Trying swaps in a nanobody against an AlpA family regulator

The target was an AlpA family transcriptional regulator from Victivallis.

Target sequence: MIQPKTLDTLIQLATPLVACGALEQSELDELKVAVRQSKEDEGPKFPRLVRIQEAADYLGVSKKAIHDYIKDGKLKRIKFGHRSARITADSIAQFLQDSQK

Starting nanobody, with both chains numbered sequentially: QVQLVESGGGLVQAGGSLTLSCVASGRTSSIKVMGWFRQAPGKEREFVAAIDLFLRSTNYADSVKGRFTISRDDAKNTVYLQMNSLKPEETAVYYCAAARSPFGIGDEEAYAYWGQGTQVTVSS

Every structure and outcome described here was computed rather than measured.

The first trial made three swaps: K32L in CDR1, and D52E and L55Y in CDR2. Predicted binding dropped sharply. In the starting design, which served as the reference, all three binder residues lay against the target's Y58. D52 also hydrogen-bonded to it, and L55 reached the target's helical residues A89, I92 and A93. The variant had no reliable pose. A longer acid could have misplaced the hydrogen bond, or a tyrosine could have crowded the helix, but their effects could not be separated.

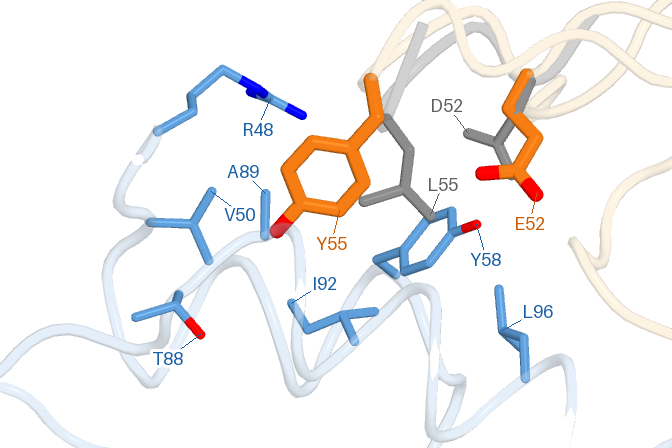
L55Y and D52E laid onto the reference pose near the target's Y58, A89 and I92, with old side chains gray, new ones orange and target residues blue. These views use one predicted model apiece and draw its polar contacts as dashes; the description keeps to bonds found in a majority of the models.

The second trial tested F54K alone, in CDR2. Predicted affinity was greatly diminished versus the reference. The binder's F54 had rested its ring on the target's V50, E54 and Y58, while its backbone hydrogen-bonded to R48. With lysine, no dependable pose emerged. Although lysine could in principle pair with the target's E54, the site probably needed the broad, nonpolar face of the ring.

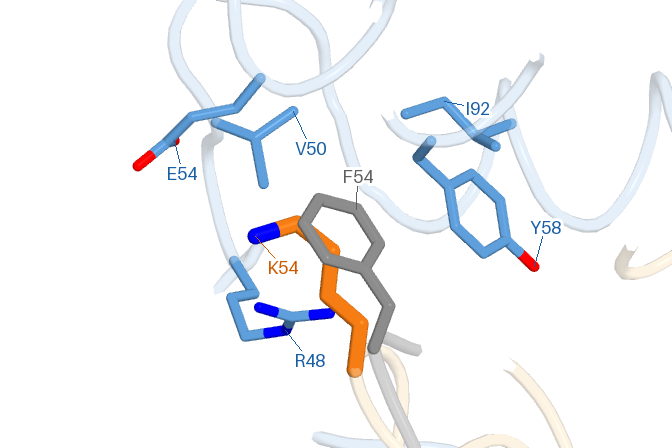
F54K laid onto the reference pose, with the target's R48, V50, E54 and Y58.

The third trial combined S57T in CDR2 with G104N and E108T in CDR3. The variant's predicted affinity increased. Binder positions 57 and 108 had no lasting target contact before or after, and position 104 only grazed the target's Q100 either way. The gains appeared elsewhere: the binder's K32 hydrogen-bonded to the backbone of the target's D57 and Y58, and the backbone of L55 bonded to the target's R48. The swaps may have settled the loops indirectly, and all three were carried into the new reference.

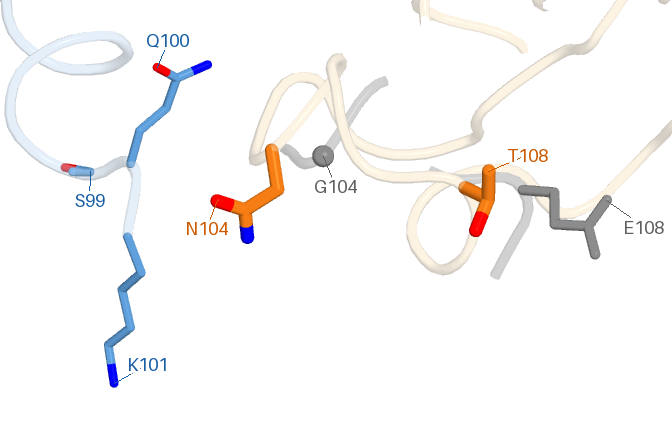
G104N and E108T, with the target's S99, Q100 and K101.

The fourth trial introduced G106Y in CDR3. Predicted binding rose. The glycine had made no consistent contact, whereas the tyrosine brushed the target's Q100. So light a touch hardly explained the gain, though replacing a flexible glycine may also have steadied the loop. Y106 joined the reference.

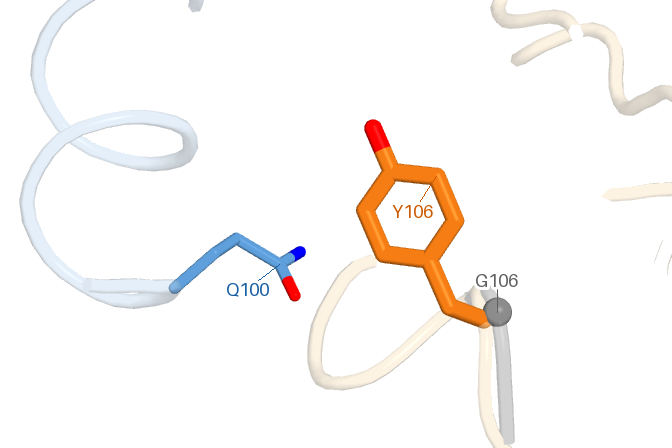
G106Y beside the target's Q100, with the previous binder laid onto the new pose.

The fifth trial changed CDR3 with P102G, N104D and I105L. Modelled affinity fell far below that of the reference. The binder's P102 had sat against the target's Y58 and L96, and glycine traded that packing for backbone hydrogen bonds to Y58 and Q100. Position 104 lost its backbone bond to Q100, while position 105 still only skimmed that residue. The pose shifted, and the binder's K32 lost both its backbone partners. Removing proline's rigid, nonpolar ring was a plausible cause, although it was not tested alone.

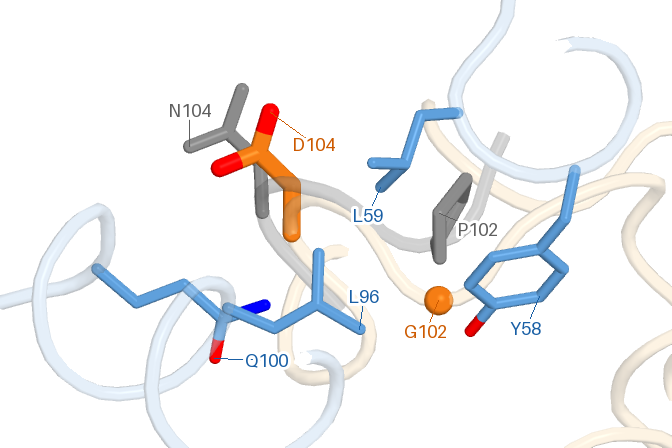
P102G and N104D, with the target's Y58, L59, L96 and Q100.

The sixth trial brought together D52N in CDR2 and F103Y and N104L in CDR3. The variant's expected affinity decreased steeply. In the reference, the binder's D52 bonded to the target's Y58, the backbone of N104 bonded to Q100, and F103 nestled among L59, F95, L96 and S99. The variant could not be placed with confidence. A hydroxyl is costly to bury among nonpolar side chains, and an amide usually accepts hydrogen bonds less strongly than a carboxylate, so more than one swap could have contributed.

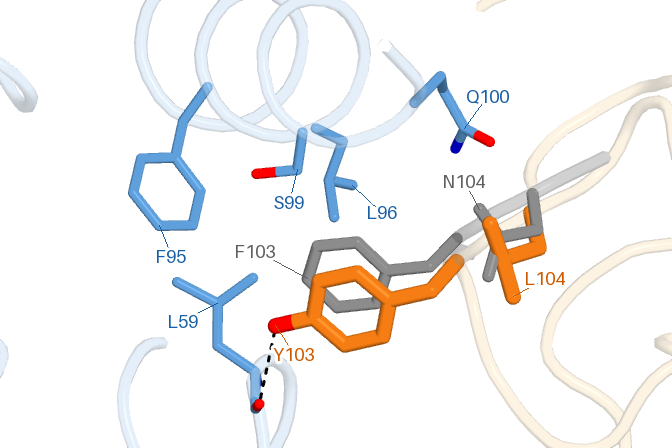
F103Y and N104L, with the target's L59, F95, L96, S99 and Q100.

The seventh trial made L55Q and R56S in CDR2 and I105F in CDR3. Predicted binding dropped a long way. The binder's R56 had stood close to the target's R48, so serine should have removed a repulsion, and I105 had had little contact to lose. Yet no convincing pose remained. The likeliest cost was putting a polar glutamine where leucine had covered the target's Y58, A89, I92 and A93. Any benefit from removing the charge was hidden.

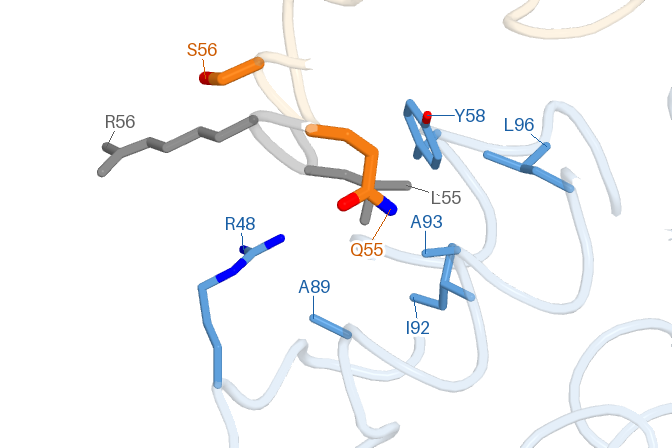
L55Q and R56S, with the target's R48, Y58, A89, I92 and A93.

The eighth trial shortened three side chains, with L55A in CDR2 and F103V and Y106A in CDR3. Computed affinity was much diminished against the reference. The binder's L55 and F103 had each touched four target residues, while Y106 had met Q100 only lightly. The variant found no trustworthy pose. Alanine and valine are nonpolar too, but they were probably too small to fill the spaces left behind.

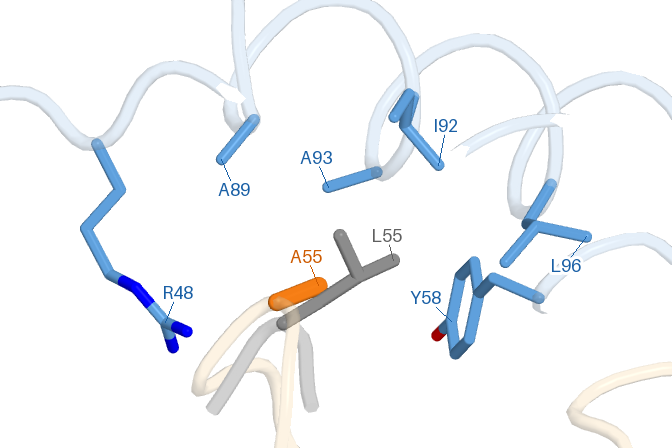
L55A, with the target's Y58, A89, I92 and A93.

The ninth trial tested F54E and R56H in CDR2 with P102V in CDR3. The variant's predicted affinity decreased heavily. The binder's F54 and P102 had both leaned on the target's Y58, with F54 also covering V50 and P102 covering L96. The new pose was too uncertain to read. Glutamate, like lysine earlier, put a charge in place of a ring, and valine lacked proline's hold on the backbone. Whatever relief histidine offered near the target's R48 was not enough.

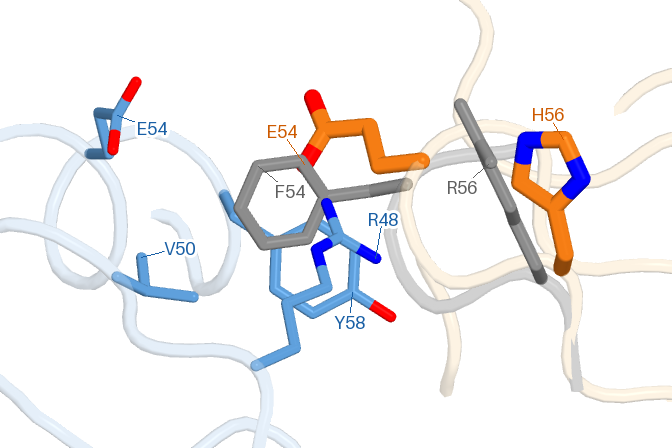
F54E and R56H laid onto the reference pose, with the target's R48, V50, E54 and Y58.

The tenth trial combined L53F in CDR2 with D107R and E109Y in CDR3. Predicted binding rose. None of the old residues had held a steady contact, and F53 made none either. However, the binder's R107 now hydrogen-bonded to the backbone of K101, the last residue of the target chain, and Y109 lightly touched the same residue. The binder's N104 also gained a bond to that backbone. Replacing two acids, one with a long hydrogen-bond donor, may have suited the exposed oxygens at the chain's end. All three swaps entered the reference.

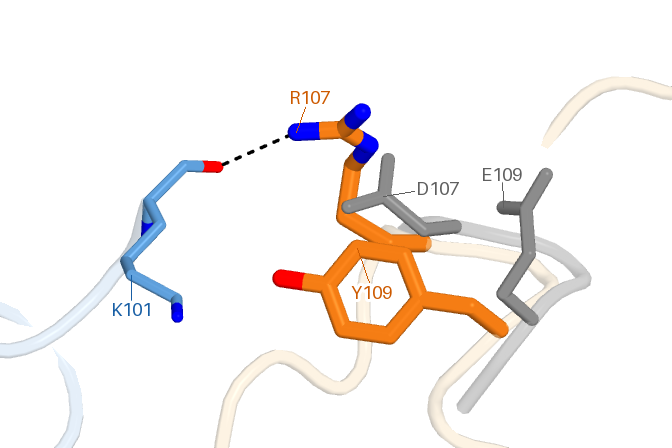
D107R and E109Y, with the target's K101.

The eleventh trial altered CDR2 with F54L, L55F and T57Y. Modelled affinity ended up far below the reference's. The binder's L54 kept contact with the target's Y58 but lost V50 and the backbone bond to R48. F55 picked up V50 and let go of A93, while Y57 lay against A93 and hydrogen-bonded to the target's D90. In CDR3, N104 lost its bond to K101 and Y106 its contact with Q100. The new contacts did not compensate, which suggested that shape mattered here as well as nonpolar character.

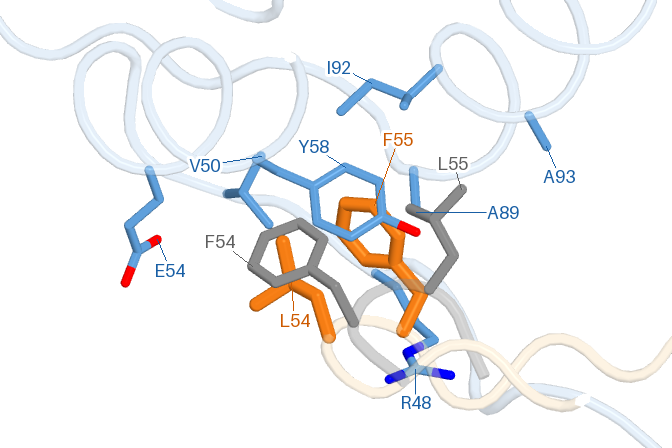
L55F and F54L, with the target's R48, V50, Y58, A89, I92 and A93.

The twelfth trial tested Y109S alone, in CDR3. The variant's predicted affinity decreased. Serine lost the tyrosine's faint contact with the target's K101, and the hydrogen bond from the binder's N104 to that residue's backbone also disappeared. The tyrosine therefore seemed to help by supporting the arrangement of the loop, despite touching little of the target itself.

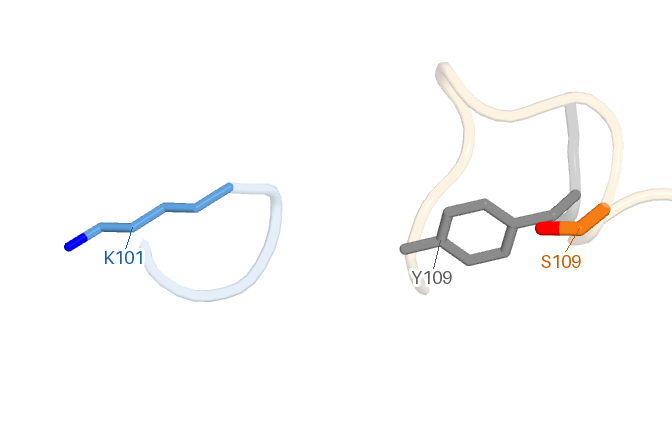
Y109S, with the target's K101.

The thirteenth trial made N104R, R107T and Y109F, all in CDR3. Predicted binding dropped. The binder's N104 and R107 had both bonded to the backbone of the target's K101. R104 instead bonded to Q100 through its own backbone, and neither T107 nor F109 kept a regular contact. Losing the hold on K101 probably accounted for the decline, and an arginine three positions earlier did not replace R107.

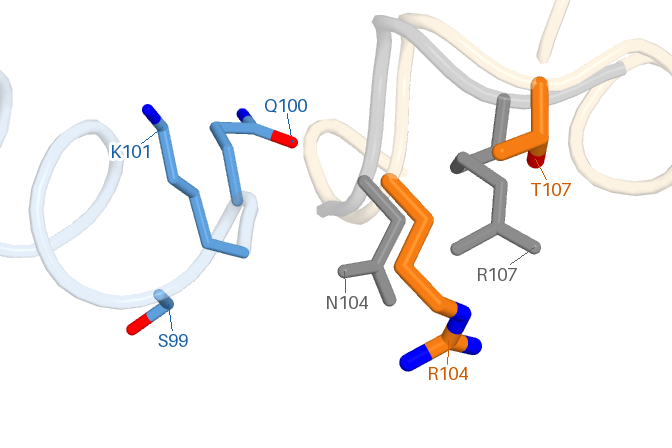
N104R and R107T, with the target's S99, Q100 and K101.

The fourteenth trial introduced F54N and L55S in CDR2 and P102S in CDR3. Expected affinity was severely diminished versus the reference. Together, the three original residues had covered the target's V50, Y58, A89, I92, A93 and L96. With small polar side chains in their place, no credible pose was found, presumably because too little remained to bury this largely nonpolar surface.

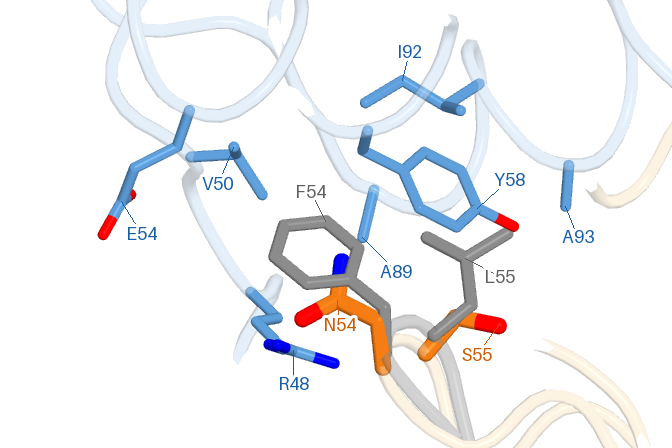
L55S and F54N laid onto the reference pose, with the target's V50, Y58, A89, I92 and A93.

The fifteenth trial tested F103L alone, in CDR3. The variant's computed affinity decreased sharply. Phenylalanine had touched the target's L59, F95, L96 and S99, but leucine reached only L96. The binder's R107 also lost its bond to K101, and a new backbone bond from P102 to the target's Q100 did not make up the difference. Alongside the earlier valine and tyrosine variants, this suggested a site that needed a full aromatic ring without a polar tip.

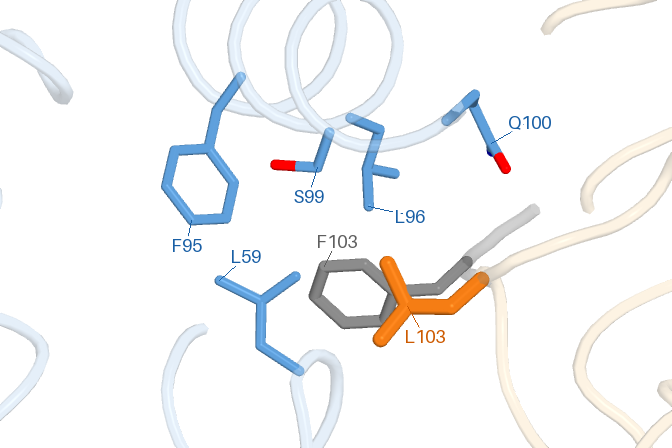
F103L, with the target's L59, F95, L96 and S99.

The sixteenth trial made I105V in CDR3. Predicted binding stayed about level. Isoleucine had only grazed the target's Q100, and valine made no persistent contact, so the missing methyl group apparently mattered little. The reference kept I105.

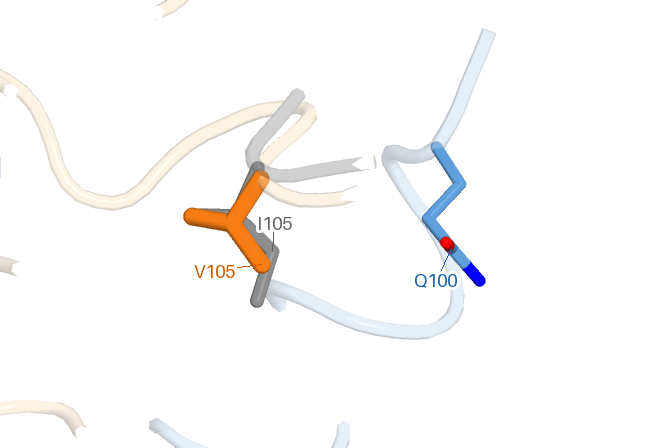
I105V, with the target's Q100.

The best design overall was the one from the tenth trial, carrying L53F, S57T, G104N, G106Y, D107R, E108T and E109Y. It was predicted to bind far better than the starting design, with a confidently modelled interface. In that model, the binder's N59 and Y106 also hydrogen-bonded to the target's Q97, and Y106 rested against Q100.

Final sequence: QVQLVESGGGLVQAGGSLTLSCVASGRTSSIKVMGWFRQAPGKEREFVAAIDFFLRTTNYADSVKGRFTISRDDAKNTVYLQMNSLKPEETAVYYCAAARSPFNIYRTYAYAYWGQGTQVTVSS

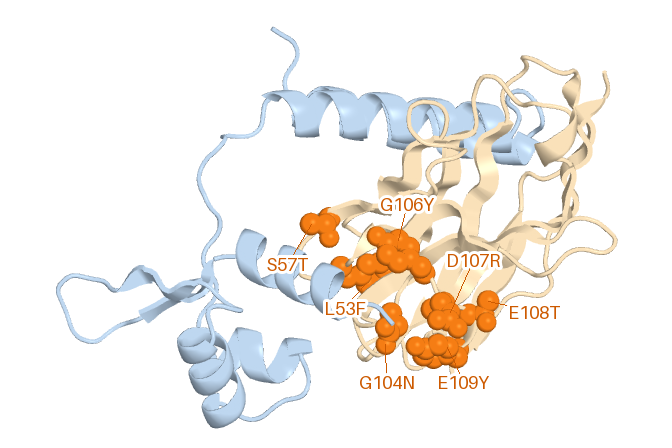
The whole final complex, with the target pale blue, the binder pale orange and side chains that differ from the start shown as orange spheres.

For this target, the predictions favored preserving a close-fitting nonpolar core. That meant phenylalanine at binder position 54 over the target's V50 and Y58, leucine at 55 against Y58, A89, I92 and A93, proline at 102 against Y58 and L96, and phenylalanine at 103 among L59, F95, L96 and S99. The binder's K32 and D52 added hydrogen bonds around the target's Y58. The evidence was clearest for F54 and F103, since the other four were changed only in combinations.

The predicted gains came from swaps outside that core. They favored tyrosines at binder positions 106 and 109, and the hydrogen-bond donors N104 and R107 facing the backbone of the target's K101, while position 105 tolerated a slightly smaller side chain. They argued against making the core residues charged, polar, smaller or bulkier, and against giving up the contacts at the end of the target chain.